The target is a bacterial anti-sigma factor antagonist, and the binder is an 86-residue helical minibinder. The site is a largely helical face of the target, where nonpolar side chains lie among polar and positively charged ones.

Target sequence: MDFKIEKSDGTARVVILESRIDVGNAERFKKILADCTKKGHYDVVVDLRNVEFMDSSGLGALVFGLREIKHRHGELKVSGLSKHVSSMFKVTRLDRIFKIV

Starting binder: MSVEEKIEELFKKYRKKLLEEAKSFEEGVDRLADDPEFQNKPVKIAIEDAKKNGESEEEIEEKVLAVRIALASKLRDLYEELQKNQ

Predicted complex (target, then binder):
Amino acid sequence: MDFKIEKSDGTARVVILESRIDVGNAERFKKILADCTKKGHYDVVVDLRNVEFMDSSGLGALVFGLREIKHRHGELKVSGLSKHVSSMFKVTRLDRIFKIV
Amino acid sequence: MSVEEKIEELFKKYRKKLLEEAKSFEEGVDRLADDPEFQNKPVKIAIEDAKKNGESEEEIEEKVLAVRIALASKLRDLYEELQKNQ
């Protein structure tokens, strides 16, 4: 999974460079998010600006990341939701769980 | 009835109506996202299953989300299949 991290003092913006998050890369996505707190990043923004598609595996990985970061007393936010991904968030009520910036 | 069977039954209830009223995944979402019955059924399914298994409040919340994600995936798959047949 292609991504980049834009860092500042304890804050990380994780920019996903893939157009899809699905079963083929969801485990990599999980690991990326879980590793943020191991690297000292407790304020995390997952930037989905390039992501045009997410399935149940992708959404599940994002929720896993939220839980891992919150367990470490951090915060996970999301940004850059495409029309499709926004609809997935809306119908699952993930838009009420995640802070969208 | 298993959680999976309950999910399928709930989706089947909406499938015919959605095909008549919405032409895209996004239109289907617009009709269902604020529908109290559609949004409350996943909670009911999760609570009923949790009573059988002695699950915690946190485990119920996880199951509600899993049920909602499964329904959303079935909704998207429905409209993807329709587009392939055009």
């Amino acid at each position: 999974m292609d991504f980049k991290i834009e860092k500042s003092d304890g804050t990380a913006r994780v920019v996903i460079l893939e157009s899809r998050i699905d079963v083929g890369n969801a485990e990599r996505f999980k690991k990326i998010l879980a590793d943020c707190t191991k690297k000292g990043h407790y304020d995390v923004v997952v930037d989905l600006r390039n992501v045009e598609f997410m399935d149940s595996s992708g959404l599940g990985a994002l929720v896993f990341g939220l839980r891992e970061i919150k367990h470490r007393h951090g915060e996970l936010k999301v940004s850059g939701l495409s029309k499709h991904v926004s609809s997935m968030f809306k119908v699952t009520r993930l838009d009420r769980i995640f802070k969208i910036v | 009835m298993s959680v999976e069977e309950k999910i399928e039954e709930l989706f089947k209830k909406y499938r015919k109506k959605l095909l008549e009223e919405a032409k895209s995944f996004e239109e289907g979402v617009d009709r269902l996202a604020d529908d109290p019955e559609f949004q409350n059924k996943p909670v009911k399914i999760a609570i009923e299953d949790a009573k059988k298994n002695g699950e915690s409040e946190e485990e119920i919340e996880e199951k509600v989300l899993a049920v909602r994600i499964a329904l959303a995936s079935k909704l998207r798959d429905l409209y993807e299949e329709l587009q392939k047949n055009q």

On the target, the site includes the helical residues S56, L59, V63, R67, K83, H84, S87, M88, K90, V91 and T92, along with the loop residues F53, M54 and R93. The binder meets it with helices 2, 3 and 4.

Every structure and binding outcome here comes from a computer prediction, and none has been measured. Each round mutates the working design, the best one so far, and is compared with it. Mutated positions always belong to the binder.

## Round 1: Positions 26, 68 and 73

What happens when E26->A, R68->Y and S73->T are made together? Predicted binding is greatly reduced. In the starting design, E26 rests against target K83, R68 lies on target T92 and R93, and S73 only grazes the site. Tyrosine removes a positive charge close to R93, which might seem helpful, but the variant has no reliable modelled pose and no single mutation can be blamed.

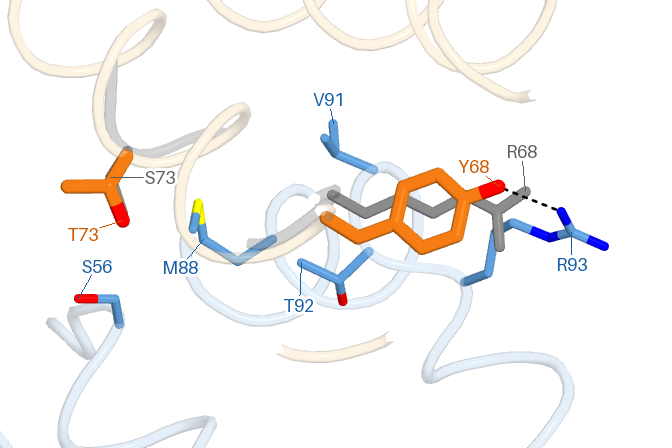
R68->Y and S73->T near target S56, M88, V91, T92 and R93, with old side chains in gray, new ones in orange and target residues in blue. Each close-up shows one of several predicted models, with close polar atoms joined by dashes; the discussion ignores those that don't recur across predictions.

## Round 2: Leucine at 62

How does E62->L fare alone? It ranks far lower. E62, on helix 4, lies against target R67 and forms a salt bridge with it. Leucine cannot pair with that charge, and the binder's placement becomes uncertain. The starting design may depend on this bridge.

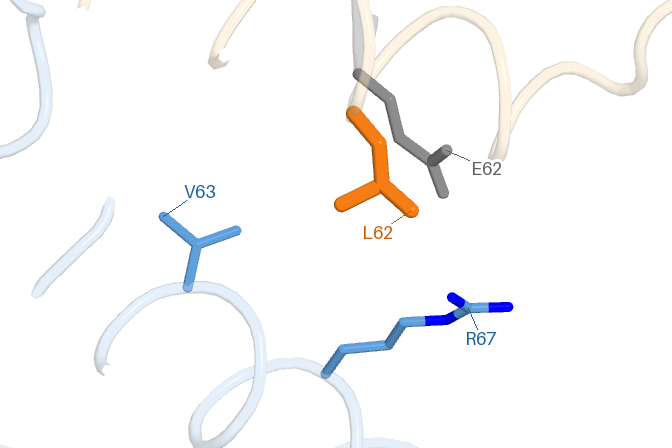
E62->L beside target V63 and R67.

## Round 3: Positions 26, 62 and 76

What follows from combining E26->Q, E62->R and R76->E? Predicted binding is much weaker. Arginine at 62 would face target R67 with a like charge. The original R76 lies on target F53 and H84 and hydrogen bonds to the M54 backbone, while E26 loses its charge beside target K83. Any of these changes could matter, and no trustworthy pose emerges to separate them.

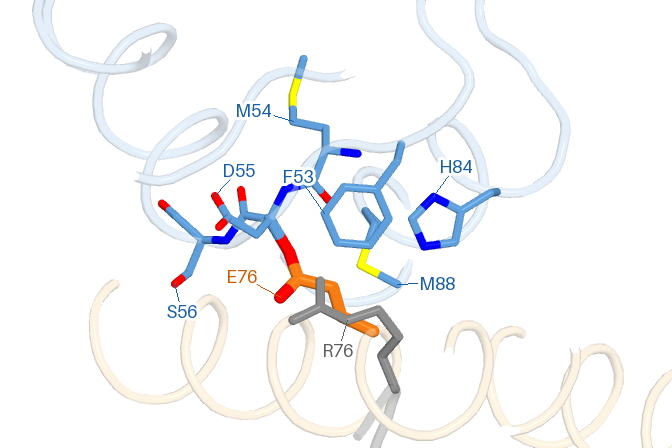
R76->E among target F53, M54, D55, H84 and M88.

## Round 4: Valine at 62

What does E62->V do? Predicted binding drops sharply, again without a dependable pose. Valine, like leucine, cannot form the salt bridge to target R67, which supports the inference that the starting design needs it.

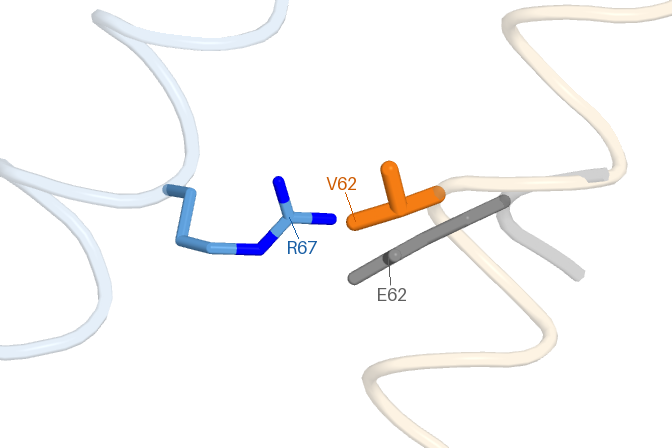
E62->V beside target R67.

## Round 5: Positions 25, 30 and 76

How does the binder take F25->Y, D30->N and R76->K? The variant ranks far lower. Tyrosine adds a hydroxyl to a ring seated on target H84, S87 and M88. Asparagine removes the charge that pairs with target K90, and lysine lacks arginine's broad hydrogen-bonding group near target M54. With no credible pose, their separate effects are unknown.

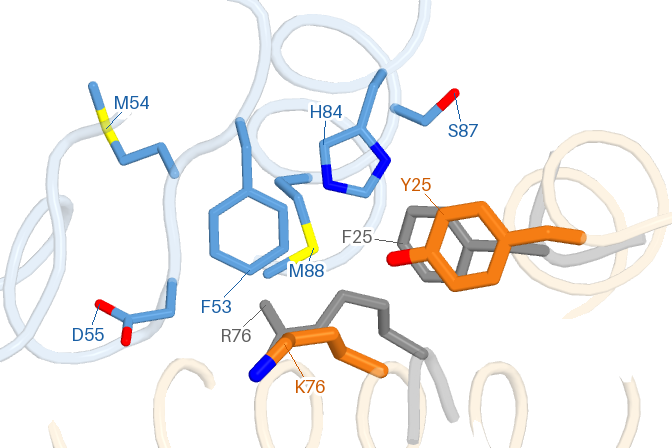
R76->K and F25->Y near target F53, M54, H84, S87 and M88.

## Round 6: Alanine at 29

What is the effect of V29->A? Predicted binding is improved, and this becomes the working design. Valine, on helix 2, touches target S87, K90 and V91, whereas alanine keeps S87 and V91. Binder E26 now reaches target H84 and S87, and binder D30 trades its salt bridge to K90 for a hydrogen bond to S87. Binder F25 leaves S87 and F38 leaves V91. The smaller side chain probably lets helix 2 settle more comfortably against the target helix.

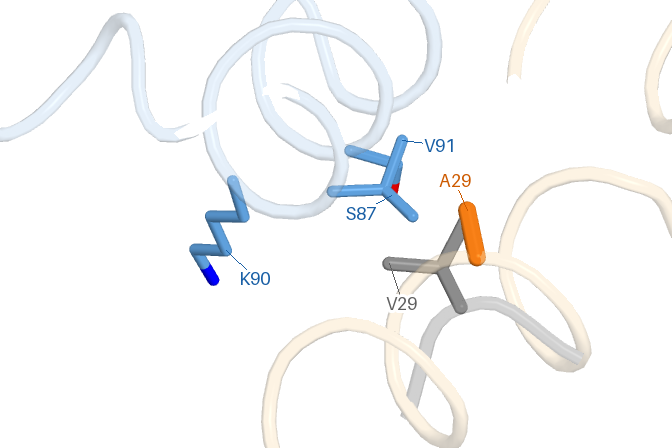
V29->A facing target S87, K90 and V91.

## Round 7: Histidine at 39

What comes of Q39->H? Predicted binding is much weaker. Q39, on helix 3, hydrogen bonds to the backbone of target V91 and leans on R93. Histidine touches both but loses the bond, and binder D30 loses its bond to S87. A rigid ring may be less able than a flexible amide to aim at the backbone.

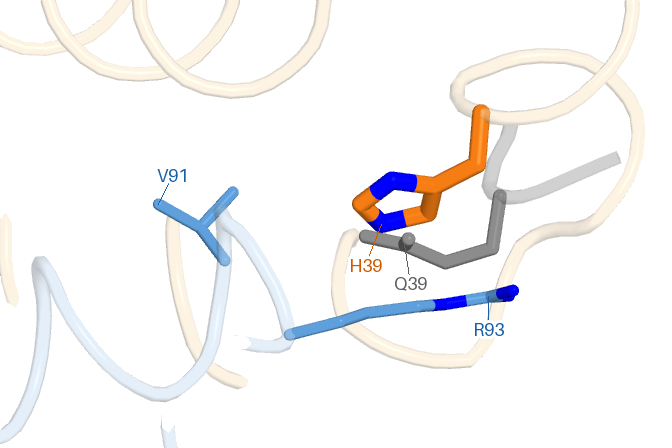
Q39->H next to target V91 and R93.

## Round 8: Lysine at 4

Does E4->K make a difference? Predicted binding is essentially unchanged, so E4 stays. Neither residue at this helix 1 position has a lasting contact with the target, which likely explains why reversing the charge matters so little.

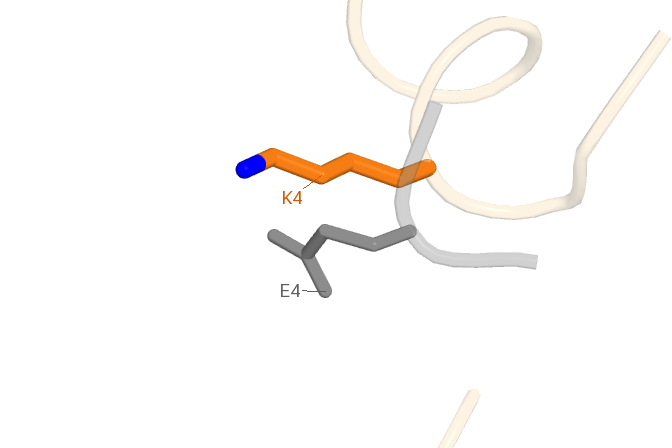
E4->K, with no target residue near enough to draw.

## Round 9: Methionine at 32

Where does L32->M leave the design? It ranks lower. Leucine only brushes target V91, while the longer methionine packs against it, and binder D30 and E58 form salt bridges with target K90 and R67. However, binder E26 loses its contacts with H84 and S87, including a hydrogen bond to H84. The added reach may partly undo the helix 2 seating found in round 6, so new contacts need not mean a better fit.

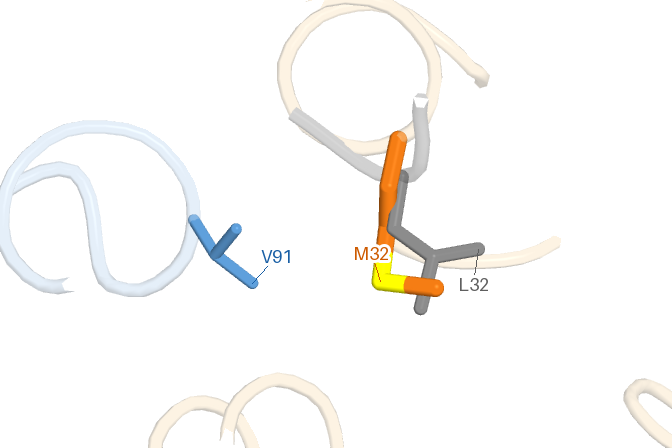
L32->M beside target V91.

## Round 10: Phenylalanine at 39

What about Q39->F? Predicted binding is greatly reduced. Phenylalanine lies against target V91, but its side chain cannot hydrogen bond to the backbone, and the contact with R93 disappears. Binder E26 and D30 also let go of target S87. Together with round 7, this suggests that packing alone cannot replace glutamine's polar bond.

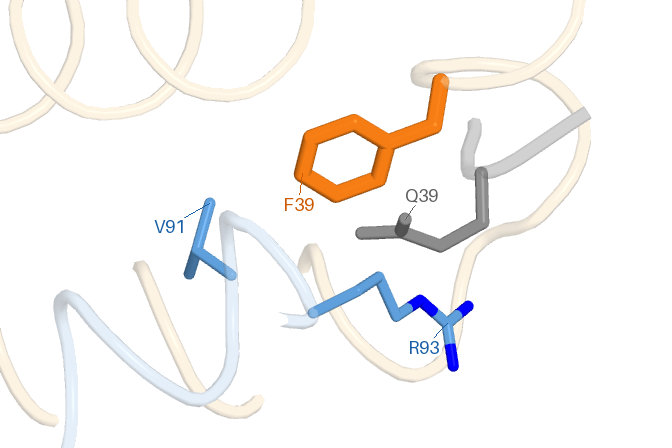
Q39->F next to target V91 and R93.

## Round 11: Glutamine at 76

How does R76->Q turn out? Predicted binding is stronger, and the mutation joins V29->A in the working design. By this point arginine packs on target F53, H84 and M88 without a steady hydrogen bond. Glutamine keeps F53 and M88, touches D55, and hydrogen bonds to both the M54 backbone and H84. Its neutral amide can donate and accept, which plausibly suits this partly nonpolar niche.

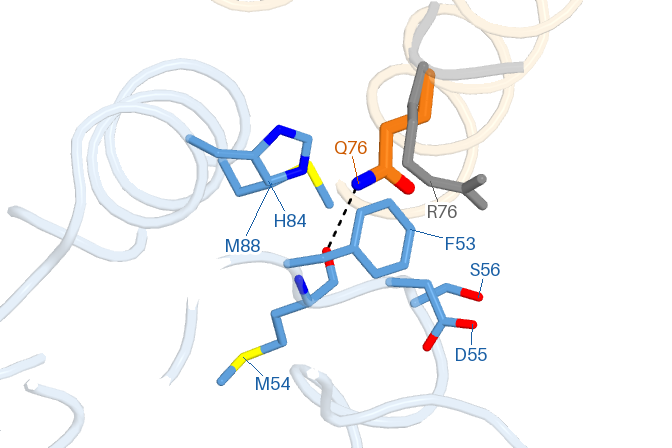
R76->Q among target F53, M54, D55, H84 and M88.

## Round 12: Positions 39, 62 and 85

What do Q39->H, E62->L and N85->Q do together? Predicted binding is reduced. Histidine keeps the bond to the target V91 backbone this time, but loses the packing and hydrogen bond that glutamine now has with R93. E62 no longer has a steady salt bridge to target R67, and leucine packs there in its place while binder E58 picks up a bridge. Position 85 makes no steady contact. Round 7 makes histidine the main suspect, though this round does not isolate it.

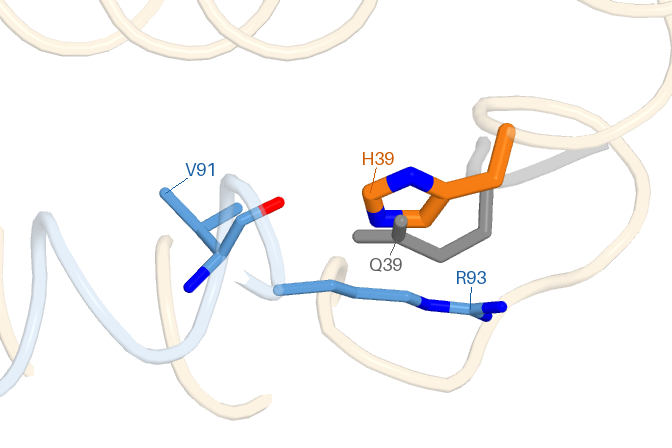
Q39->H beside target V91 and R93.

## Round 13: Positions 62, 65 and 69

What is the result of E62->K, L65->W and I69->L, all on helix 4? The design ranks far lower. Lysine loses touch with target R67, possibly through charge repulsion. Tryptophan keeps leucine's contacts with target V63 and L94 and adds I97, while position 69 stays on S56 and L59. Binder E26 loses its hold on H84, so the combination may shift the binder, but the cause cannot be assigned to one mutation.

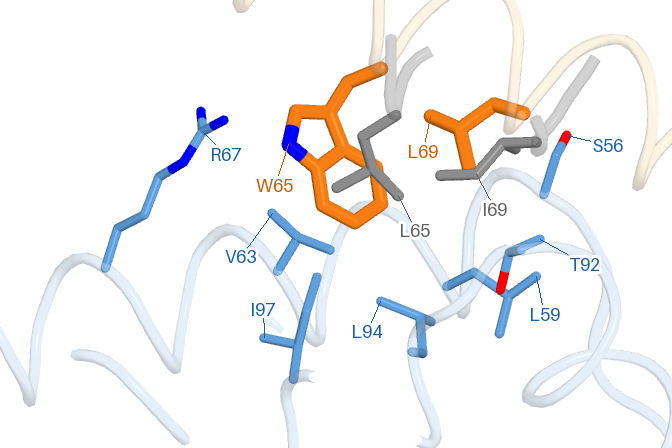
L65->W and I69->L facing target S56, L59, V63, L94 and I97.

## Round 14: Positions 16, 62 and 72

How do K16->E, E62->L and A72->G fare as a set? Predicted binding is improved, and all three enter the working design. Position 16 has no steady target contact, and L62 rests on target R67 as glutamate did. A72 packs on target M88, whereas glycine only skims M88, V91 and T92. The backbone of binder A33 gains a hydrogen bond to R93, and binder L65 moves from V63 and L94 to I97.

Losing the methyl at 72 may let helix 4 sit differently, but no variant isolates that effect. Leucine at 62, so costly in round 2, is perhaps tolerated because the glutamate it replaces has already given up its salt bridge.

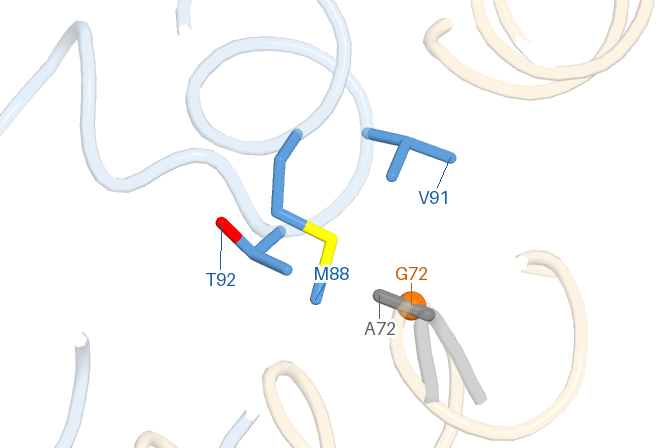
A72->G opposite target M88, V91 and T92.

## Round 15: Glutamate at 36

What does P36->E change? The design ranks about the same, and proline stays. Neither residue at this helix 3 position holds a contact with the target, so the added charge has no evident partner.

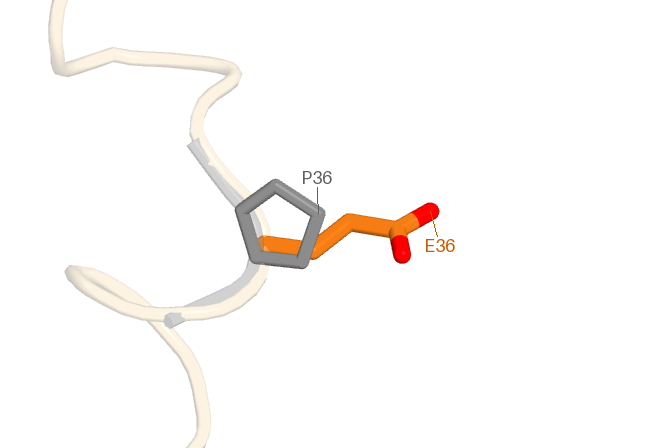
P36->E, with no target residue within drawing range.

## Round 16: Alanine at 80

How does E80->A compare? Predicted binding is about level, and the mutation is not kept. E80, on helix 4, just grazes target F53, and alanine makes no steady contact. That glancing touch appears to contribute little.

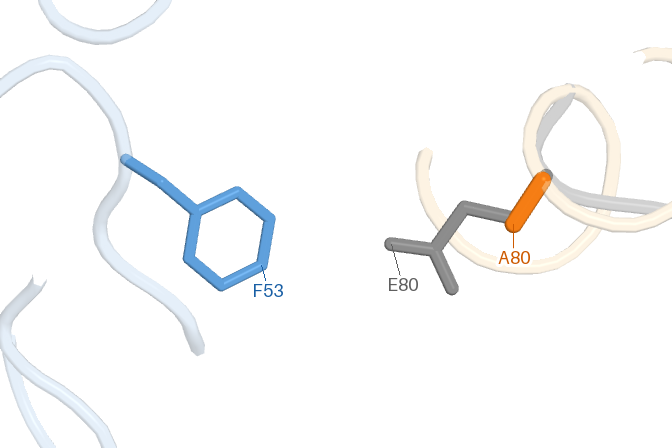
E80->A near target F53.

## Round 17: Lysine at 76

What happens with Q76->K? Predicted binding is much weaker. Lysine packs on target F53, H84 and M88 but makes neither of glutamine's hydrogen bonds, to the M54 backbone or to H84. Binder F38 also loses its contact with V91. Like arginine before round 11, lysine seems to occupy the niche without satisfying its polar groups.

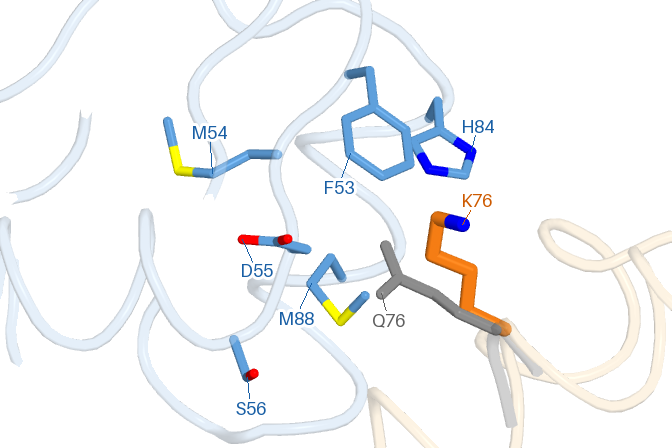
Q76->K among target F53, M54, H84 and M88.

## Round 18: Glutamate at 76

And what about Q76->E? Predicted binding is reduced, though less than with lysine. Glutamate has nearly glutamine's shape and keeps the hydrogen bond to target H84. It loses the bond to the M54 backbone, probably because a carboxylate cannot donate one, and it brings a negative charge against target D55. Binder E26 also loses its bond to H84.

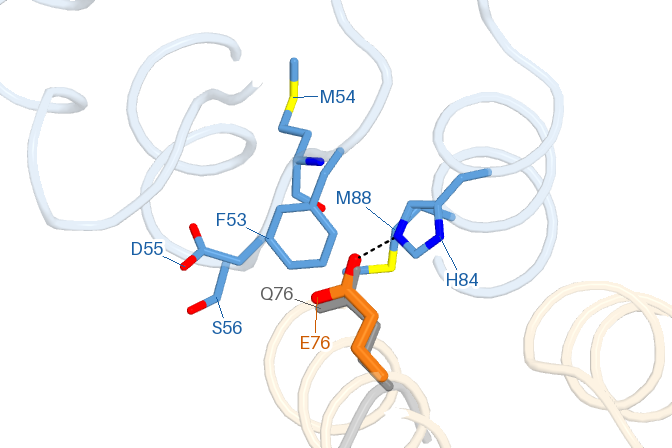
Q76->E among target F53, M54, D55, H84 and M88.

## Round 19: Positions 25, 29 and 38

What do F25->L, A29->V and F38->M do in combination? The variant ranks far lower. It removes the aromatic ring lying on target H84, S87 and M88 and the one lying on V91, and it restores the bulkier residue at 29. No reliable pose remains. Round 6 suggests valine contributes to the loss, but the two phenylalanines cannot be judged separately.

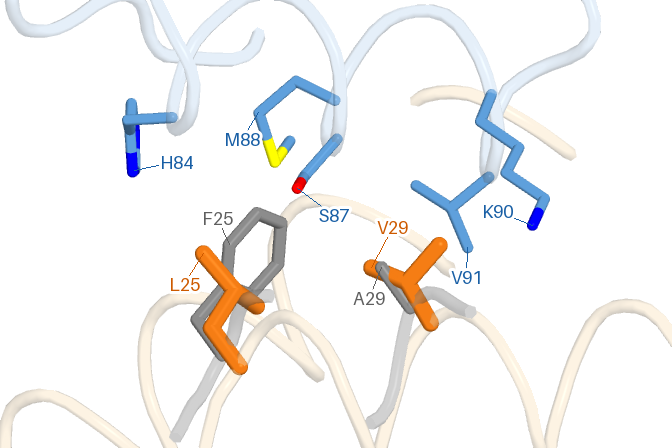
F25->L and A29->V facing target H84, S87, M88, K90 and V91.

## The resulting design

The best design overall is the one from round 14, carrying K16->E, V29->A, E62->L, A72->G and R76->Q. Its predicted binding is far stronger than that of the start, and its interface is modelled with confidence.

Final binder: MSVEEKIEELFKKYREKLLEEAKSFEEGADRLADDPEFQNKPVKIAIEDAKKNGESEEEIELKVLAVRIALGSKLQDLYEELQKNQ

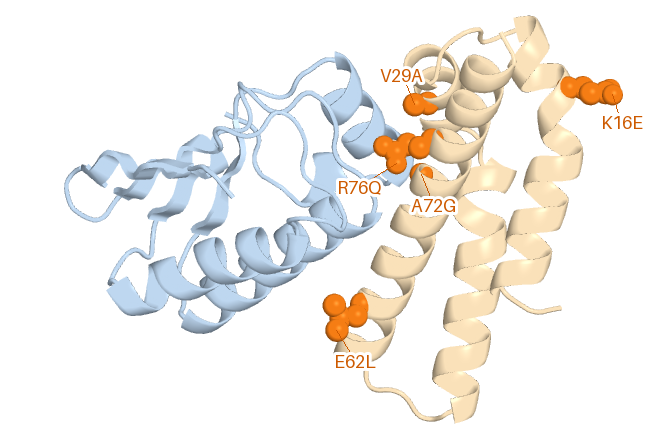
The whole final complex, with the target in pale blue, the binder in pale orange and side chains that differ from the start as orange spheres.

## What this target wants

The predictions favor neutral amides at two binder positions. Q76 hydrogen bonds to target H84 and the M54 backbone while resting on F53 and M88, and it outranks arginine, lysine and glutamate. Q39 bonds to target R93 and the V91 backbone, and it outranks histidine and phenylalanine.

Against target S87 and V91, they favor a small side chain at binder position 29, with no extra reach at 32. Around these positions, binder F25 covers target H84, S87 and M88, E26 bonds to H84, and F38 rests on V91. On helix 4, L65 meets target I97 and I69 meets S56 and L59. These supporting residues are reasonable to keep, although none was tested alone, and G72 is supported only as part of a set.

Position 62, facing target R67, depends on context: glutamate is favored while it makes a salt bridge, and leucine is acceptable in the later design. Positive charge there appears only in variants that rank far lower. The predictions discourage that charge, rings at 39, charged residues at 76, and added bulk that may unseat helix 2, and they are largely indifferent to the mutations tried at 4, 36 and 80.